The target is a DUF2314 domain-containing protein.

Target sequence: MHAAIVAAKRSLPVFFGHATSPGPGESNFIVKYDVVPEDKTEFVWAEVISHRGDVTIARILNTPADRRFKLGDQVTIRDAQIIDWGYFRDGKMQGGTTMRVLIGRMELAEARKMLNRLGW

Starting binder: MLKELVRELIRDFERQAEELKRIAADPKASEEDYNARYVVYVSSAYDRIASFPPSLREYLKEAYKKRFNSLD

Here is the predicted structure of the unmutated complex.
């Protein structure tokens, strides 16, 4: 998992190049981020709205356990909080390095279903 | 208490499955929109389940599968 996070962080500039100027067939630009980095670590996915400097404005895509936040909330994310990213291009997820690690831990039938949804 | 946290997580799985049904029925949503949301929900479920005691993880995995396998 750690190596996947390092790889994702190193390639963030490539991701934001696509997210801020989408090419043909590119959609669903998402980041996985640490919701409260100073306190209890929890990660959620959010859809990118805009990015400038090291600041991303995004909308939460899955319900956090932290009750201060809810599905659909607009949040401000710093690059340092981001541990993964992904986007779809022509039916295939680009990035998603932490999802690759999770798939390796899944039972075969579940892993195949995830790979099919991701176009991998 | 732990029982309440389990119930809350299962309700979240139910809400996520209902949202996927809504996306699947939306003529404006693409297959990629559905797949993007699906993989986000599965990734989230694994993270949330991992925060529970090991003795509950298989039960919670089966609960999420039950809700998601009812899709299409």
């Amino acid at each position: 998992m750690h190596a996947a996070i390092v790889a994702a962080k190193r390639s963030l500039p490539v991701f934001f190049g696509h997210a801020t100027s989408p090419g043909p067939g590119e959609s669903n630009f998402i980041v996985k981020y640490d919701v409260v980095p100073e306190d209890k670590t929890e990660f959620v996915w959010a859809e990118v709205i805009s990015h400038r400097g090291d600041v991303t404005i995004a909308r939460i895509l899955n319900t956090p356990a932290d009750r201060r936040f809810k599905l659909g909330d607009q949040v401000t994310i710093r690059d340092a909080q981001i541990i993964d990213w992904g986007y779809f291009r022509d039916g295939k997820m680009q990035g998603g390095t932490t999802m690759r690690v999770l798939i390796g831990r899944m039972e075969l039938a579940e892993a195949r279903k995830m790979l099919n949804r991701l176009g991998w | 208490m732990l029982k309440e946290l389990v119930r809350e997580l299962i309700r979240d799985f139910e809400r996520q499955a209902e949202e996927l049904k809504r996306i699947a029925a939306d003529p404006k949503a693409s297959e990629e929109d559905y797949n993007a949301r699906y993989v986000v929900y599965v990734s989230s479920a694994y993270d949330r389940i991992a925060s529970f005691p090991p003795s509950l993880r298989e039960y919670l995995k089966e609960a999420y599968k039950k809700r998601f396998n009812s899709l299409d």

All structures and binding outcomes here are computed by a model, and none is measured.

The first variant carries Asn35Asp and Ala36Arg in the binder's second helix. Asn35 touches target Phe88 and hydrogen-bonds to Arg117, while Ala36 rests against target Asn28 and Phe88. With these mutations, the modelled complex seems more loosely bound, so the starting binder remains the incumbent, the best design so far. Asp35 and Arg36 form salt bridges with target Arg117 and Glu47, respectively. These may not repay the cost of stripping water from charged groups.

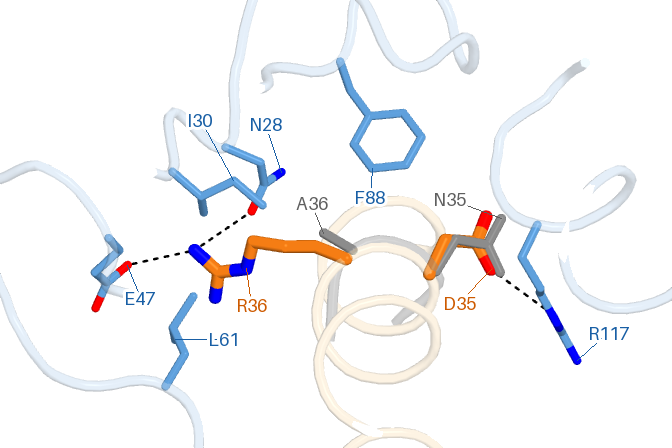
Asn35Asp and Ala36Arg, with old side chains in gray, new ones in orange and target residues, including Glu47, Phe88 and Arg117, in blue. Throughout, dashed lines are the polar contacts of just the one model drawn; the text follows the consensus of the predictions, so the two can differ.

Tyr34Gln and Asn35Arg replace two residues that lie against target Arg117. After these mutations, the binder is predicted to hold the target more loosely than the incumbent does. Gln34 finds no steady partner, and Arg35 keeps target Phe88 and bonds to the Gly91 backbone. Both leave target Arg117, which may explain the decline.

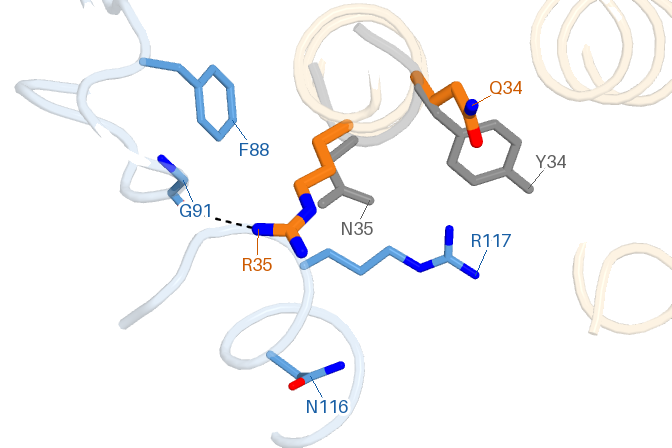
Tyr34Gln and Asn35Arg with target Phe88, Gly91 and Arg117.

Next come Arg48Pro and Tyr64Gly. Arg48 bonds to the backbone of target Thr63 and touches Ala65, while Tyr64, in the third helix, hydrogen-bonds to target Glu110. Once both are replaced, the binder is expected to bind more loosely. Neither new residue keeps a steady contact, and both proline and glycine tend to destabilize helices.

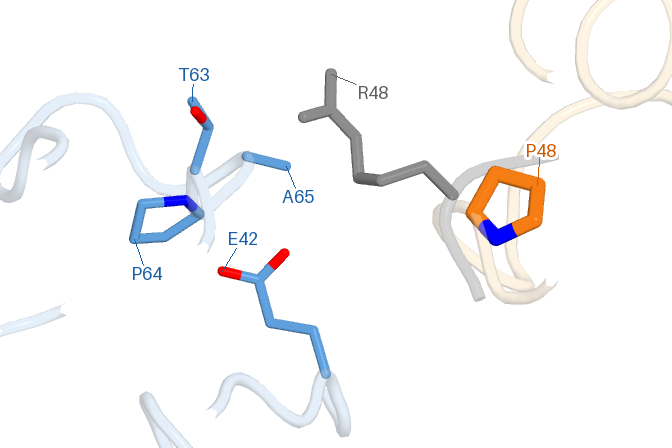
Arg48Pro with target Thr63, Pro64 and Ala65.

Arg15Glu changes a first-helix residue with no steady target contact, and Val40Ala trims one that sits against target Trp45 and Leu61. In silico, affinity improves, and this variant becomes the incumbent. Ala40 keeps both partners and adds target Asn62. Glu15 makes no steady contact, but binder Asp12 gains a salt bridge to target Arg67, and binder Gln16 bonds to the target's Thr63 backbone. The smaller alanine may let the helices settle closer, though neither mutation is tested alone.

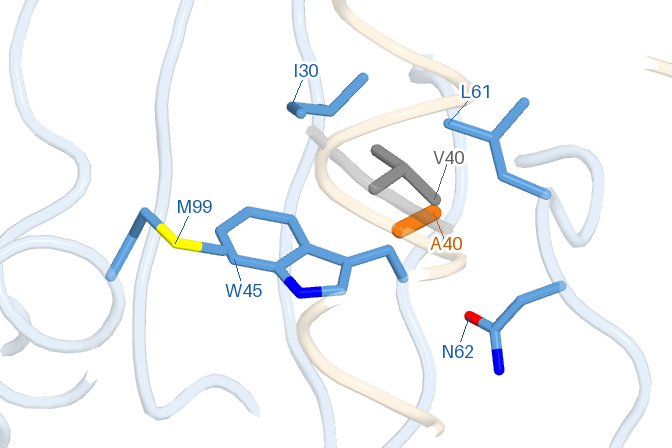
Val40Ala with target Trp45, Leu61 and Asn62.

Asp33Ala and Val39Phe follow. Asp33 hydrogen-bonds to target Asn28, and Val39 occupies a hydrophobic pocket of target Trp45, Met93, Met99 and Leu118. The predicted verdict is no appreciable effect, and the incumbent stays. Phe39 also reaches target Ile30 and Gly96, while Ala33 loses the hydrogen bond. A gain and a loss may cancel, or both may matter little.

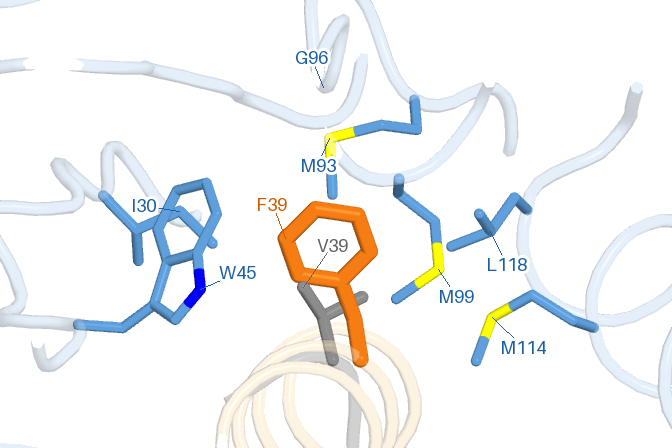
Val39Phe with target Ile30, Trp45, Met93, Met99 and Leu118.

Another variant combines Asn35Gln, Arg37Ile, Ala40Gly and Tyr46Met. Asn35 bonds to target Arg117, Arg37 touches target Leu61, and Ala40 meets target Trp45, Leu61 and Asn62. Tyr46 lies on target Leu102 and Met106 and bonds to Glu110. The computed effect on binding, judged against the incumbent, is a large reduction. Gln35 and Met46 lose the hydrogen bonds, and Gly40 only grazes the target. Together these losses probably outweigh Ile37's new backbone bond to target Asn62.

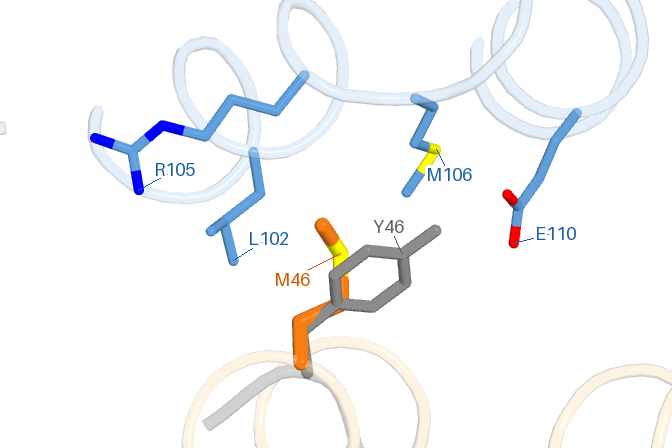
Tyr46Met with target Leu102, Met106 and Glu110.

Now consider Arg37Gln, Tyr38Leu, Val39Phe and Tyr41Phe. Arg37 touches target Leu61, Tyr38 lies against target Met114 and Arg117, Val39 sits in the pocket, and Tyr41 meets target Asn62. With these mutations, the modelled complex seems more tightly bound, and all four pass into the new incumbent. Gln37 bonds to the backbone of target Leu61, Leu38 keeps the tyrosine's partners, and Phe39 fills more of the pocket. Phe41 largely leaves target Asn62, which now bonds to binder Gln16. Since Val39Phe brought no net gain alongside Asp33Ala, the credit cannot simply go to its ring.

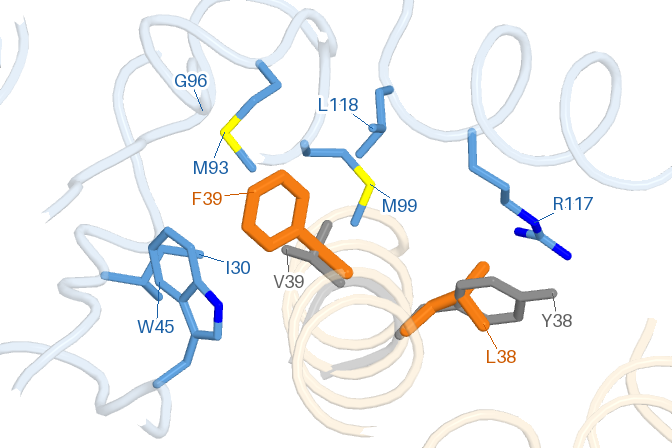
Tyr38Leu and Val39Phe with target Trp45, Met93, Met99, Arg117 and Leu118.

Asp12Leu and Tyr64Trp alter the two flanking helices. Asp12 touches target Thr63 and pairs with Arg67, and Tyr64 bonds to target Glu110. After these mutations, the predicted hold on the target is far looser than the incumbent's. Leu12 still touches target Thr63 but cannot form a salt bridge, and Trp64 hardly reaches target Glu110. Losing both polar links is the likely cause.

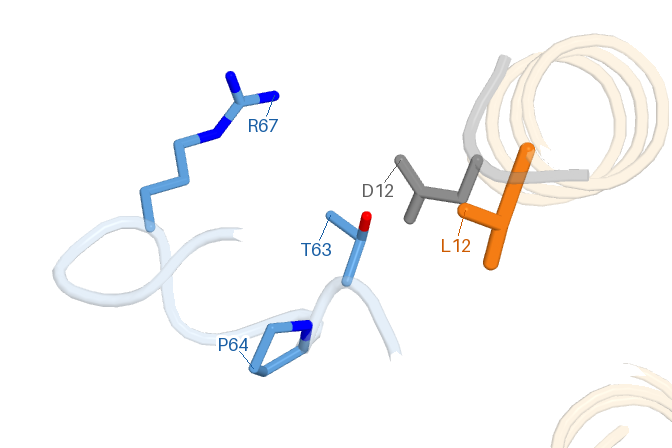
Asp12Leu with target Thr63, Pro64 and Arg67.

Tyr34Asp and Asn35Ser return to target Arg117, which Tyr34 leans on and Asn35 bonds to through both its side chain and its backbone. Once these mutations are made, the binder is expected to bind far more loosely. Asp34 scarcely contacts the arginine despite its opposite charge, and of the two bonds Ser35 keeps only the one to the backbone. Reach and shape appear to matter more here than matching charges.

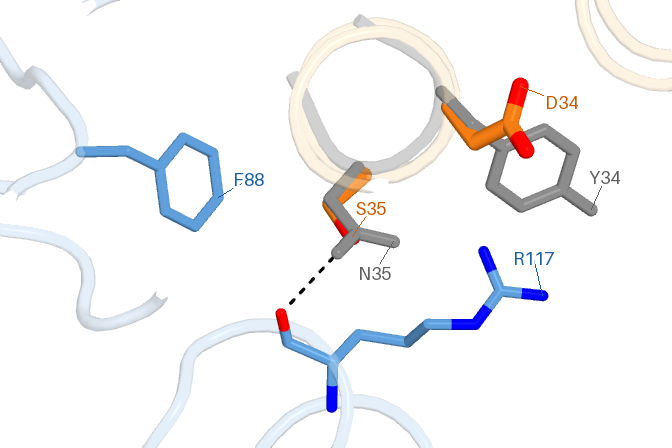
Tyr34Asp and Asn35Ser with target Phe88 and Arg117.

Glu32Ala shortens a residue resting on target Phe88, and Lys65Leu replaces one paired with target Glu107. In silico, affinity is on par with the incumbent, which is retained. Ala32 still touches target Phe88, and Leu65 lies against target Glu110. The lost salt bridge seems dispensable, or the new packing compensates for it.

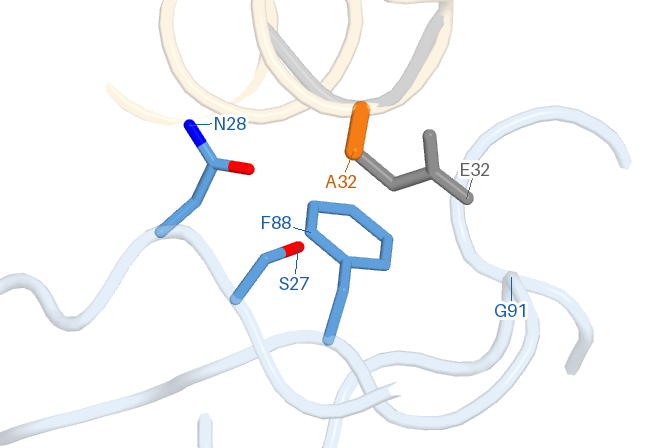
Glu32Ala with target Ser27, Asn28, Phe88 and Gly91.

Gln37Met comes with Leu71Pro. Gln37 bonds to the backbone of target Leu61, and the backbone of Leu71, in the binder's tail, bonds to target Lys113. For binding, the prediction is unfavorable. Met37 only brushes target Leu61, and Pro71 has no steady contact. Either lost hydrogen bond could be responsible.

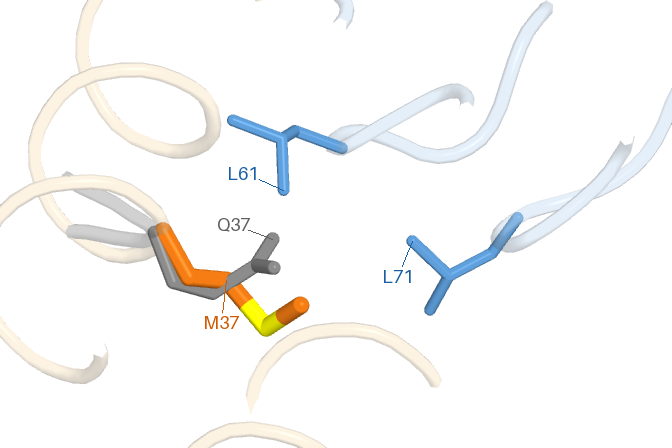
Gln37Met with target Leu61 and Leu71.

Phe39His changes the pocket residue, and Asp72Thr changes the terminal one, whose backbone bonds to target Lys113 and Arg117. The computed effect on binding is neutral, so the incumbent stands. His39 gives up target Ile30 and Gly96 but keeps the rest of the pocket, and Thr72 rests on target Lys113. Phenylalanine's extra reach appears inessential.

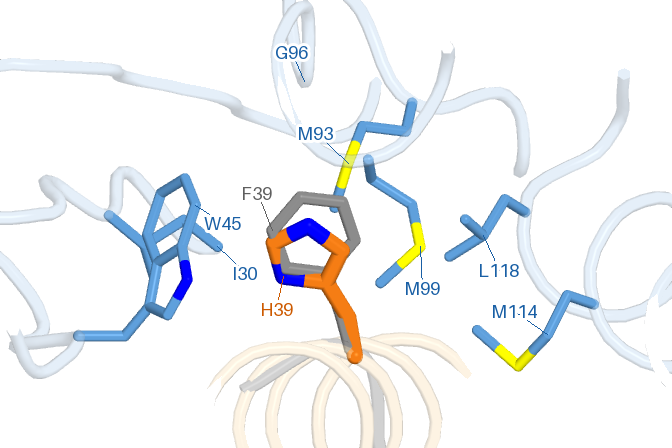
Phe39His with target Ile30, Trp45, Met93, Met99 and Leu118.

The next variant joins Glu31Arg, Asp33Pro, Phe39Met and Ala40Gly. Glu31 grazes target Arg117, Asp33 bonds to target Asn28, Phe39 fills the pocket, and Ala40 sits on target Trp45 and Leu61 while its backbone bonds to Asn62. With these mutations, the modelled complex seems more loosely bound. Arg31 has no steady partner and Pro33 loses the hydrogen bond, though Met39 keeps most of the pocket. Gly40 again makes little contact, so it is a plausible contributor.

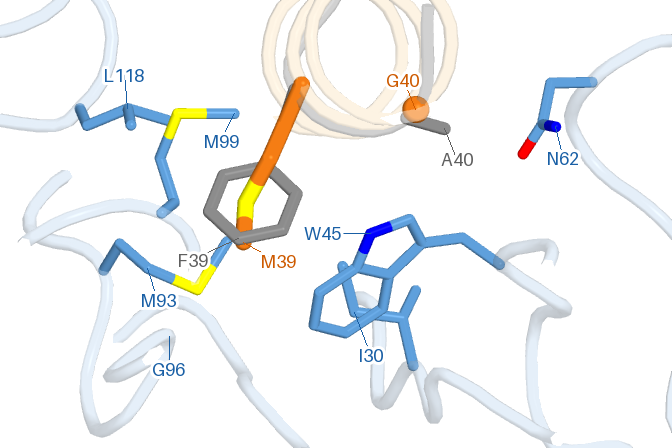
Phe39Met and Ala40Gly with target Trp45, Asn62, Met93, Met99 and Leu118.

Phe39Leu and Lys65Arg revisit the pocket and the salt bridge to target Glu107. After these mutations, the binder is predicted to hold on about as tightly as the incumbent, which stays. Leu39 keeps every pocket partner except target Gly96, while Arg65 hardly meets target Glu107. Both positions again look tolerant.

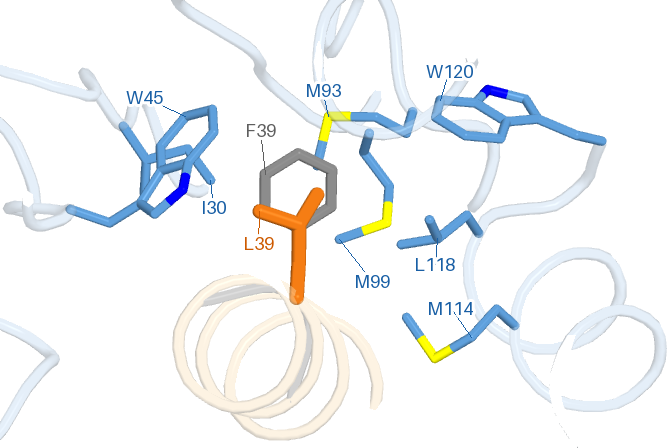
Phe39Leu with target Ile30, Trp45, Met93, Met99 and Leu118.

Glu32Gly, Asn35Lys, Ala36Ile and Tyr64Phe arrive together. Glu32 touches target Phe88 and Ala36 touches target Asn28, while Asn35 and Tyr64 bond to target Arg117 and Glu110, respectively. Once these are replaced, the binder is expected to bind more loosely. Ile36 spreads over more of the target, but Gly32 makes little contact, Lys35 leaves target Arg117, and Phe64, lacking a hydroxyl, shifts to target Met114. The added packing apparently fails to make up for the lost hydrogen bonds.

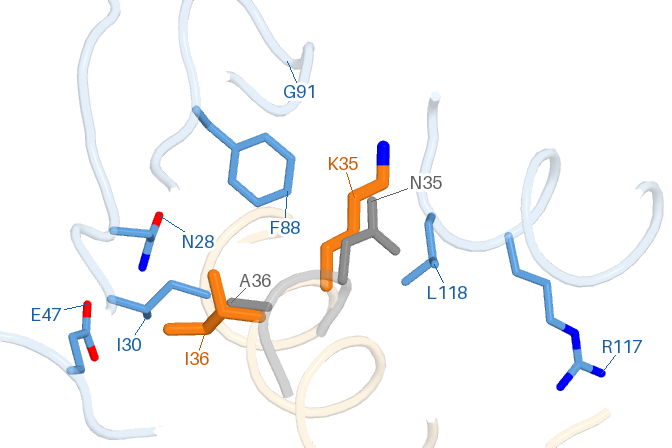
Asn35Lys and Ala36Ile with target Asn28, Ile30, Phe88, Arg117 and Leu118.

Asp12Glu and Tyr64Met change the partners of target Arg67 and Glu110, respectively. In silico, affinity declines relative to the incumbent. Glu12 touches target Thr63 but loses the salt bridge despite keeping its charge, perhaps because its extra length misplaces the carboxylate. Met64 only skims target Glu110, so either mutation could account for the result.

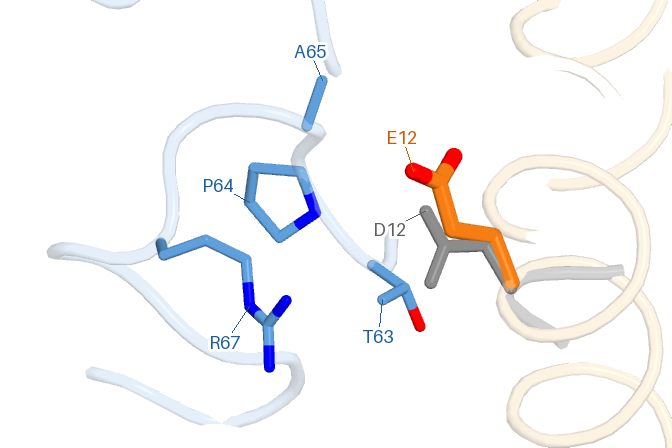
Asp12Glu with target Thr63, Pro64, Ala65 and Arg67.

The best design overall carries Arg15Glu, Arg37Gln, Tyr38Leu, Val39Phe, Val40Ala and Tyr41Phe. It is predicted to bind far better than the starting binder, and its interface is modelled with confidence.

Final binder: MLKELVRELIRDFEEQAEELKRIAADPKASEEDYNAQLFAFVSSAYDRIASFPPSLREYLKEAYKKRFNSLD

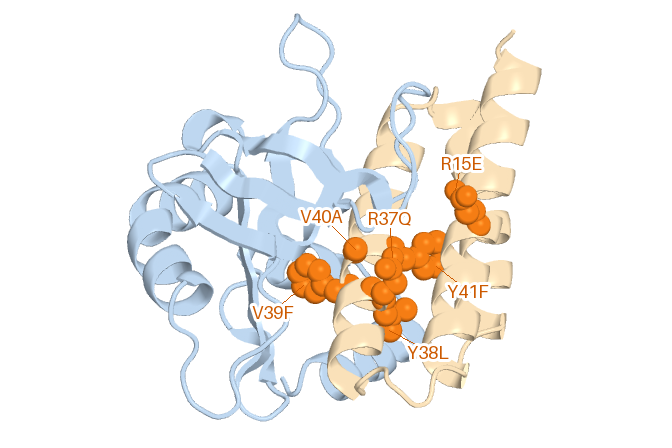
The whole final complex, with the target in pale blue, the binder in pale orange and side chains that differ from the start as orange spheres.

The predictions favor a binder whose second helix combines hydrophobic packing with well-placed hydrogen bonds. Position 39 occupies the target pocket of Trp45, Met93, Met99 and Leu118, where variants with phenylalanine, leucine or histidine fare alike. Position 40 seems to suit alanine, which is small yet still reaches target Trp45 and Leu61. Around this core, the favored polar residues are Asn35 for target Arg117, Gln37 for the backbone of target Leu61, Tyr46 and Tyr64 for target Glu110, and Asp12 for target Arg67. Binder Tyr34 adds packing against target Arg117, while positions 32, 65 and 72 appear to allow some variation.

The predictions argue against replacing Asn35, Tyr64 or Asp12, even with close relatives, and against putting glycine or proline in the contacting helices. Extra contacts or salt bridges do not by themselves promise tighter predicted binding. Because every variant changes several residues, these preferences are inferences, firmest where different variants point the same way.